The target is Armadillo repeat-containing protein 8, from the IRL clade.

Target sequence: MSLQVLNLLVNALTHDEANVRTAACICLKTVSRSIKNLSAGYFMNERIVIPLVRLLSDLCTSVQVAALGAISNIVVDFTPNKSTIIQCGGIKELVHLTKSMDSSLRLNAVWSLRNMIFLADKMCKEAIFMELTASSVATLICDPEPSCRIL

Starting binder: MKLVSATKGTKYPGNPNAKELLADDDDDGTSILYQYEEDGKLILVLTRTDDDDPDDDEVYTFVFDKN

Co-folded model of the target and the binder:
Amino acid sequence: MSLQVLNLLVNALTHDEANVRTAACICLKTVSRSIKNLSAGYFMNERIVIPLVRLLSDLCTSVQVAALGAISNIVVDFTPNKSTIIQCGGIKELVHLTKSMDSSLRLNAVWSLRNMIFLADKMCKEAIFMELTASSVATLICDPEPSCRIL
Amino acid sequence: MKLVSATKGTKYPGNPNAKELLADDDDDGTSILYQYEEDGKLILVLTRTDDDDPDDDEVYTFVFDKN
């Protein structure tokens, strides 16, 4: 697979039609092994990962599911993509989707987090833990009892 | 190069000039990505097949204008 083809698929991720964005995600999922080989330099990781993470908040659920599938495959053994996911706020989006009412979104979000953790370094695991903890304990820390004393 | 169309179908008739870029085989089936050129356009075809049911096959076709 050539760099030209990869760039074409990535550009399709921002297309106006939801069917095009969905198909682009499915293609990137299928070719994820070649993506890792082509993006061995740092210049391509952000160009691939950032649009996929933006699709996690797409208005169309089918696009969100397809983006989760692509993300799970591109991160599973590849530290550079894990790092980019963290830097662009992707862990927050993944954790949010684990609480979705849609079962496909929940399942795929959990699977993507599992693949983020698999073979991850300590810093990546800590970043994931921080987001999971914040999501779980927000009510415990949002209003400390002595907060009124500051007023 | 600009995307002209992307369509979903159920059948890939084949192109003798198509190049298989990648194949992926997992528990749910087989995916193959093909590339060819036709009439000044670059065409990518992603085929996804269910091992047990060819009626569930999915074919995604992307057409790019080279200019």

Every structure here is computed, and every verdict on binding comes from a prediction of interface quality rather than a measurement.

## Step 1: position 24

Changing D to N at binder position 24 leaves the prediction level, so the starting binder remains the working design. This residue in strand 2 only grazes the target's T30, as either acid or amide. Its negative charge seems to matter little here.

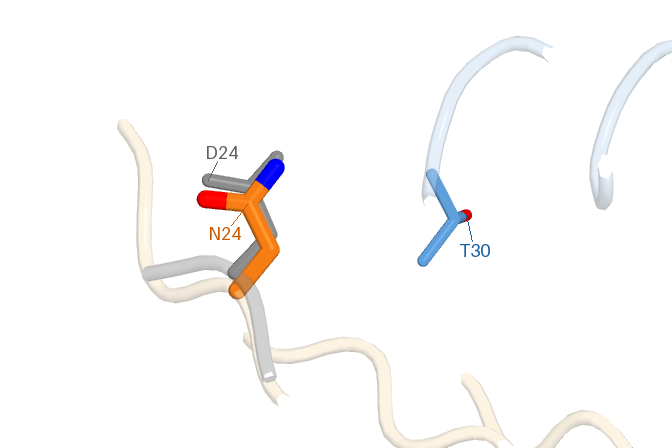
D to N at position 24 beside target T30, with the old side chain gray, the new one orange and target residues blue. Only one of the repeated predictions is pictured each time, with dashes for its possible hydrogen bonds; a bond that most other predictions lack is treated as absent in the text.

## Step 2: position 64

F to W at position 64 scores above the starting binder and becomes the working design. Both rings lie against target L8 from strand 5, but the indole offers a broader surface to that helical leucine. Elsewhere, binder F62 reaches target L9, binder D24 forms a salt bridge with target R33, and binder S31 leaves target T30. The gain may come from better coverage of L8, from this resettling, or from both.

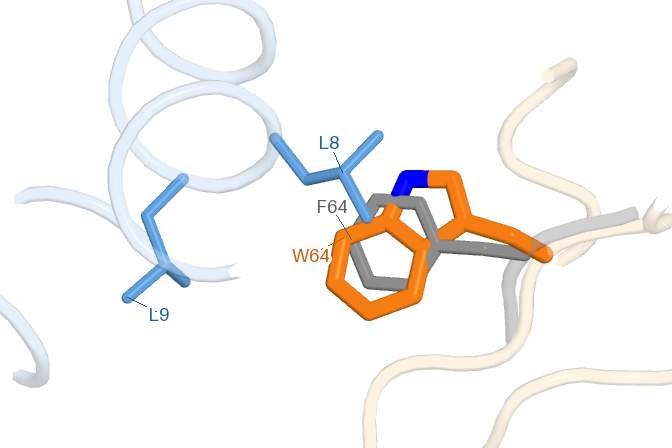
F to W at position 64, with target L8 and L9.

## Step 3: position 60

Y to F at position 60 makes no real difference in silico and is not kept. The tyrosine, in strand 5, rests on target I26, while phenylalanine meets A23 as well. Neither the hydroxyl nor the added contact appears to count for much.

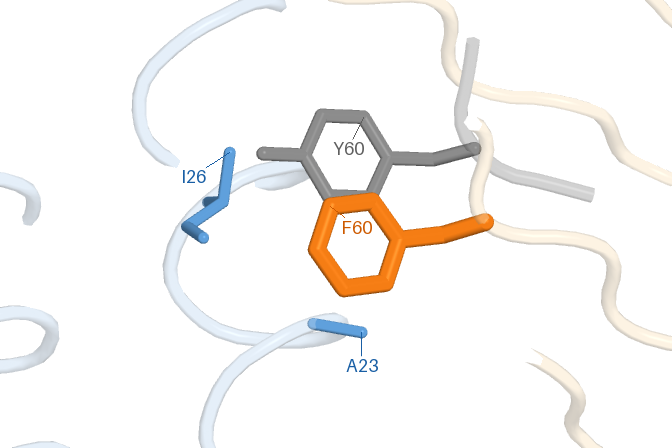
Y to F at position 60, with target A23 and I26.

## Step 4: position 44

With L to A at position 44, the binder scores far below the working design, and the leucine stays. From strand 4, L44 nestles against target V5 and L9. The alanine variant cannot be placed on the target with any confidence, so its contacts cannot be read. A methyl group is probably too short to fill that hydrophobic space, though the mutation could also weaken the binder's own sheet.

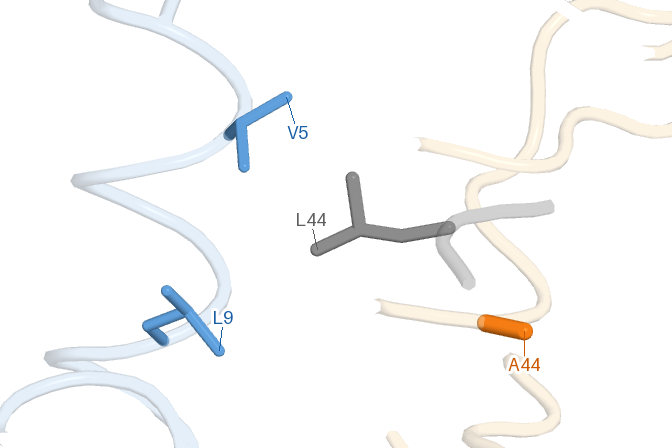
L to A at position 44, with target V5 and L9.

## Step 5: position 22

L to H at position 22 ties in the prediction, and the working design is unchanged. The leucine in strand 2 touches target V31, whereas the more polar histidine finds no lasting partner. Binder D24 also loses its salt bridge to target R33. Meanwhile binder Q35 picks up target M1 and V5, and binder L44 reaches that same methionine, which may offset the losses.

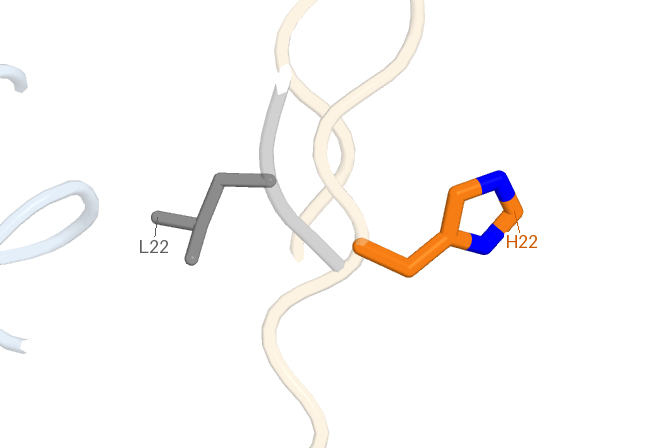
L to H at position 22, with the old binder laid onto the new pose and no target residue close enough to be drawn.

## Step 6: position 22

L to I at position 22 scores alongside the working design and is set aside. Isoleucine keeps the contact with target V31 and adds one with target M1. Since histidine also ties, the position seems to accept quite different chemistry.

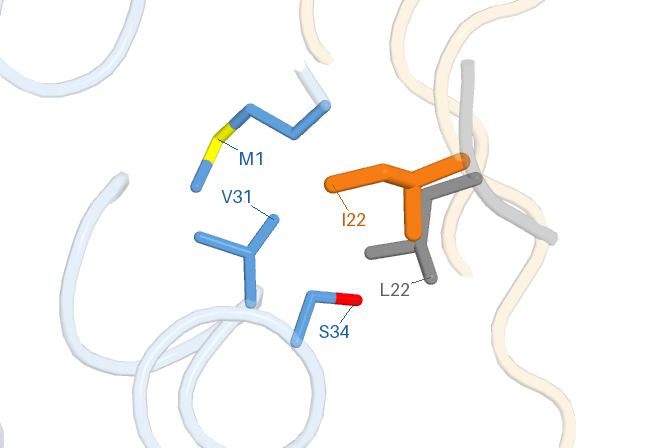
L to I at position 22, with target M1, V31 and S34.

## Step 7: position 42

The mutation L to M at position 42 comes out even in the prediction, so leucine is retained. L42, in strand 4, just brushes target L8, and the longer, more flexible methionine makes fuller contact. Binder M1 and W64 already cover that leucine, perhaps leaving little to gain.

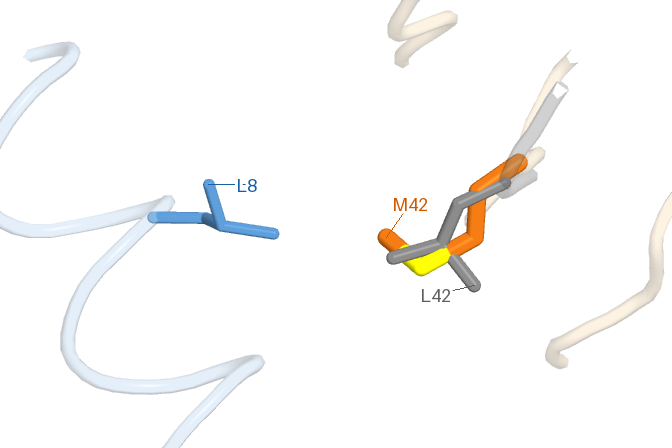
L to M at position 42, with target L8.

## Step 8: position 60

Y to H at position 60 neither gains nor loses in silico, and the tyrosine stays. The smaller, more polar imidazole lies against target I26 as the phenol does. Together with the phenylalanine result, this suggests that a flat ring is enough here, whatever its polarity.

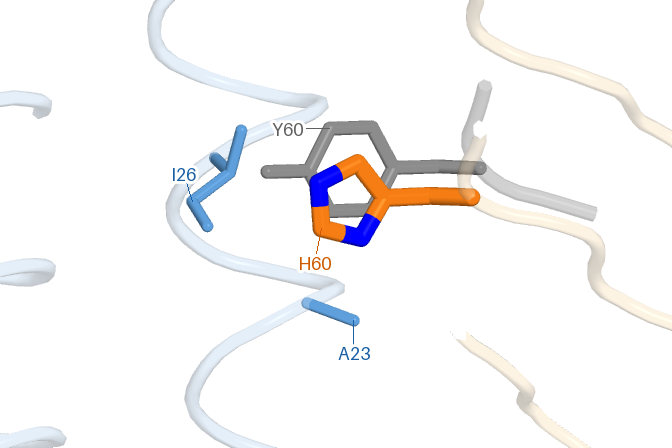
Y to H at position 60, with target A23 and I26.

## Step 9: position 6

A to F at position 6 comes out ahead in the prediction and joins W64 in the working design. From strand 1, alanine reaches only target V20. The phenyl ring spreads over N19, V20 and A23, plausibly covering helical surface that the methyl group leaves exposed.

Other contacts shift too. Binder D24 trades its salt bridge with target R33 for contact with T30, binder D26 pairs with target K29, and binder F62 slips off target L9 and A24. The ring's own contacts may therefore be only part of the explanation.

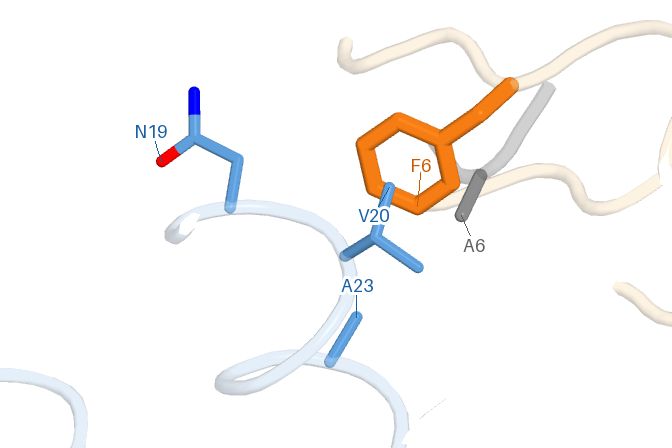
A to F at position 6, with target N19, V20 and A23.

## Step 10: position 64

W to L at position 64 underperforms the working design in silico and is dropped. Leucine still meets target L8, but binder L44 loses touch with target L9. Tryptophan now outscores both smaller residues tried here, which suggests that its breadth matters, perhaps partly by helping to seat neighbouring side chains.

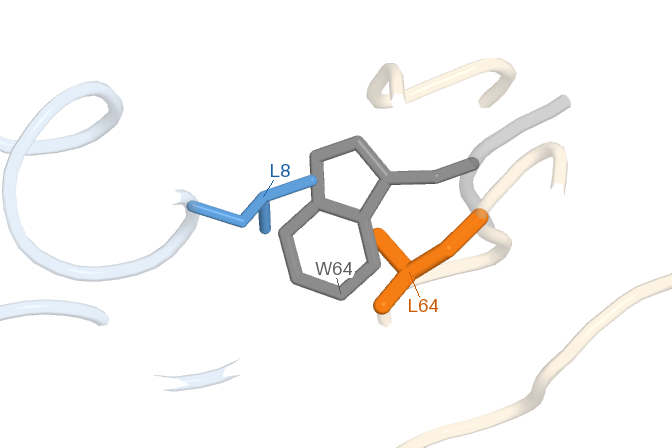
W to L at position 64, with target L8.

## Step 11: position 60

Y to F at position 60, now with F6 present, scores on a par with the working design and is not adopted. Here the tyrosine contacts target A23, and phenylalanine spans both A23 and I26. The wider contact again brings no predicted benefit.

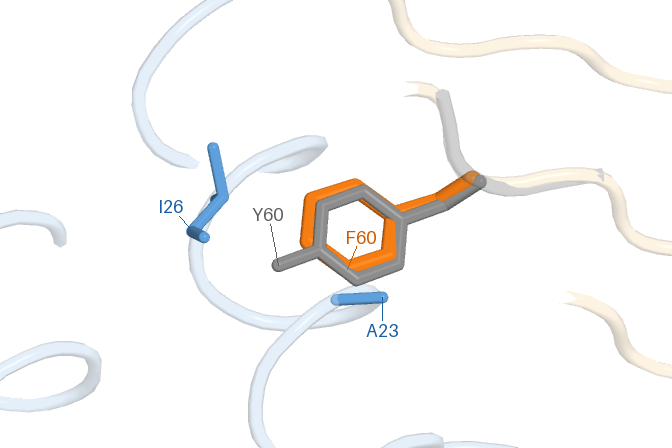
Y to F at position 60, with target A23 and I26.

## Step 12: position 21

The prediction hardly moves for L to W at position 21, so the working design stands. The leucine in strand 2 touches target M1, and the indole extends to V31 as well. Binder L22, however, gives up V31, binder A23 replaces D24 against target T30, and the salt bridge from binder D26 to target K29 disappears. The bulk seems to redistribute contacts without improving the fit.

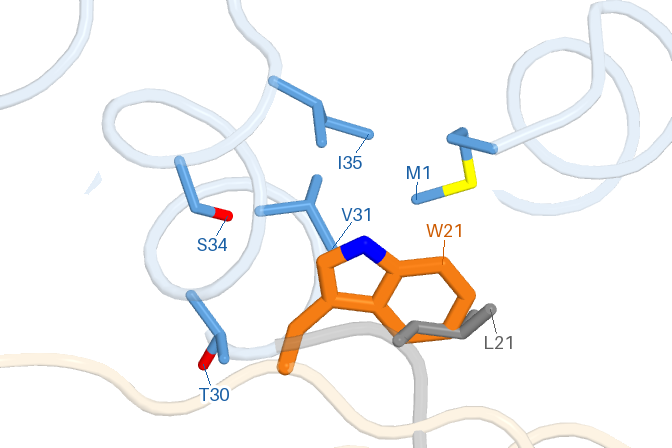
L to W at position 21, with target M1, T30, V31, S34 and I35.

## Step 13: position 21

L to K at position 21 matches the working design in silico and is not carried forward. Lysine lets go of target M1 and settles against nothing else on the target. With both a large aromatic and a charged residue tolerated, this position probably contributes little.

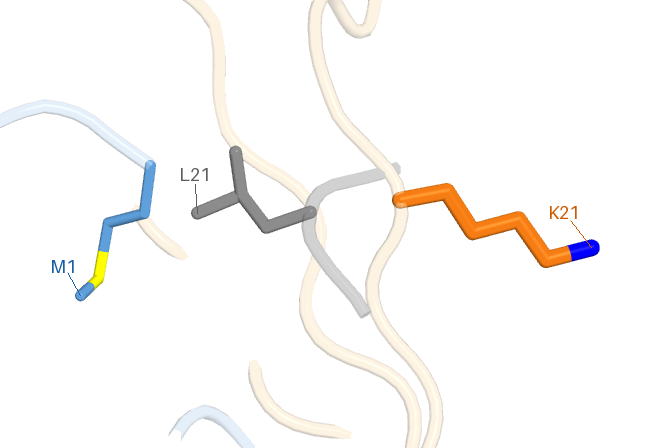
L to K at position 21, with target M1.

## Step 14: position 46

L to F at position 46 outperforms the working design in silico and is carried forward with F6 and W64. The leucine in strand 4 sits on target I26 and C27. Phenylalanine keeps both and extends to T30, a turn further along the helix, and its flat face likely suits this largely nonpolar stretch.

Binder L22 also gains target M1, while binder D24 leaves target T30 and binder D26 loses its salt bridge with target K29. The design improves without that charge pair, which points to packing as the more important factor.

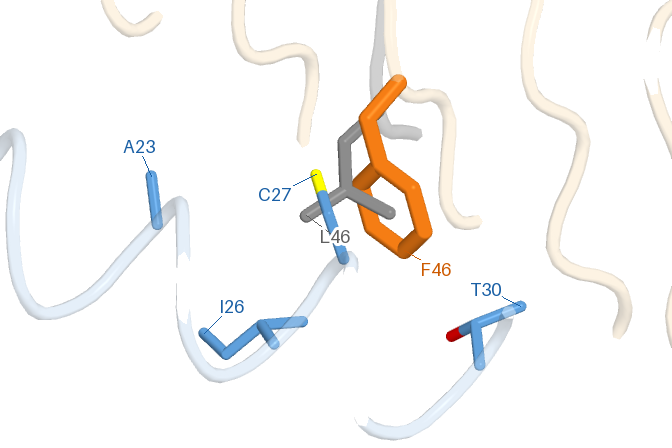
L to F at position 46, with target A23, I26, C27 and T30.

## Step 15: position 60

With F46 in place, Y to F at position 60 scores neither above nor below the working design, and tyrosine remains. Both rings contact target A23 and I26. The hydroxyl appears dispensable in every background tried.

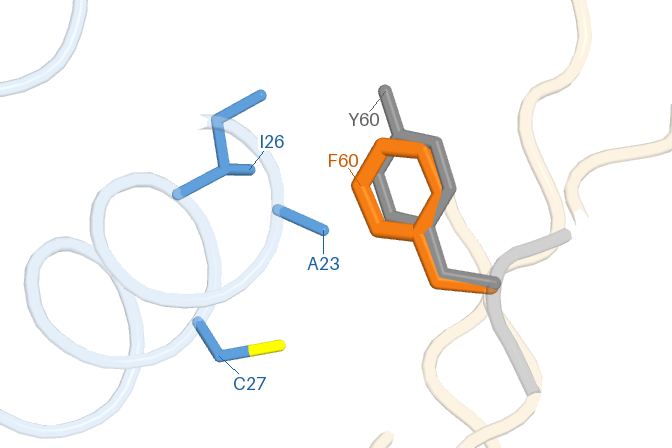
Y to F at position 60, with target A23, I26 and C27.

## Step 16: position 3

L to R at position 3 falls far behind in the prediction and is discarded. The leucine in strand 1 leans on target V20, but arginine holds no consistent contact with the target. Binder V4 now meets H15 in a target loop, and binder L22 loses target M1. A long, charged side chain is probably a poor partner for the valine, and the new contact does not make up the loss.

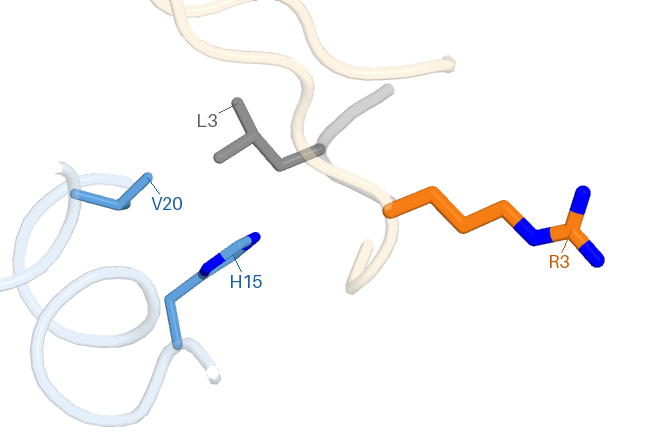
L to R at position 3, with target H15 and V20.

## Step 17: position 24

D to W at position 24 ends in a draw in silico, so the aspartate is kept. In the working design, D24 lies against target R33 and forms a salt bridge with it. Tryptophan keeps the contact but cannot pair charges, and binder L22 loses target M1. Either the indole compensates or the salt bridge is worth little, and the earlier tie with asparagine fits the latter.

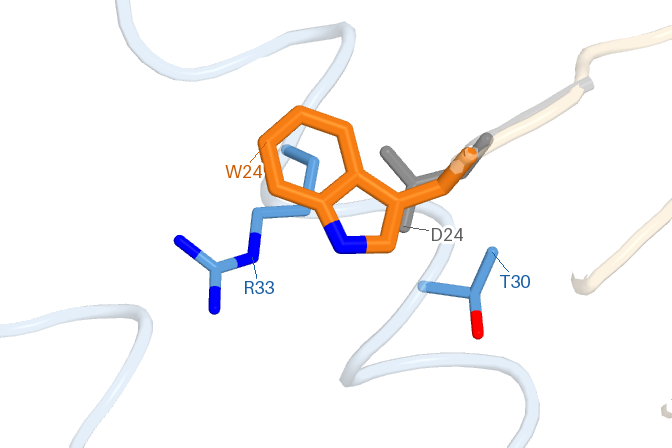
D to W at position 24, with target T30 and R33.

## The resulting design

The best design overall is the one from step 14, carrying A to F at position 6, L to F at position 46 and F to W at position 64. It scores far above the starting binder, and its interface is predicted with confidence.

Final binder: MKLVSFTKGTKYPGNPNAKELLADDDDDGTSILYQYEEDGKLILVFTRTDDDDPDDDEVYTFVWDKN

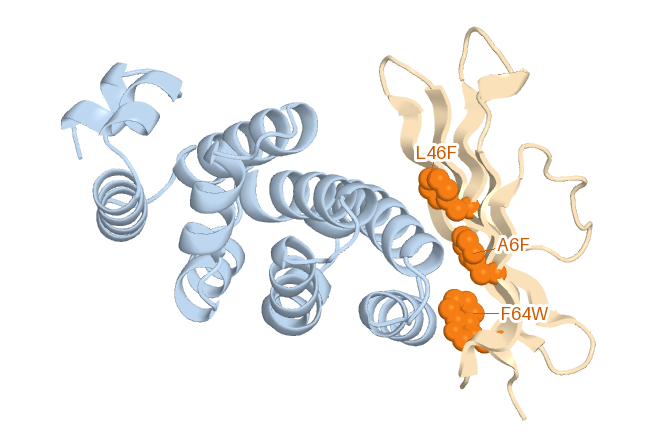
The whole final complex, with the target pale blue, the binder pale orange and the side chains that differ from the start as orange spheres.

## What the target wants

The predictions favor a binder sheet that lays large hydrophobic side chains across the target's helices. Tryptophan is preferred at binder position 64, over target L8. Phenylalanine is preferred at position 6, over target N19, V20 and A23, and at position 46, over target I26, C27 and T30.

The leucines at binder position 44, against target V5 and L9, and position 3, against target V20, also appear to carry the interface, though each is tested with only one replacement. Binder M1, on target L8, and binder F62, on target A23 and C27, are never mutated, so their importance is unknown.

There is more freedom elsewhere. Binder position 60 accepts Y, F or H, position 42 accepts L or M, and positions 21, 22 and 24 take both polar and nonpolar residues. Salt bridges to target K29 and R33 come and go without tracking the outcome. The mutations to avoid, on these predictions, are cutting position 44 back to alanine, shrinking the tryptophan at 64, and putting a charged residue such as arginine at position 3.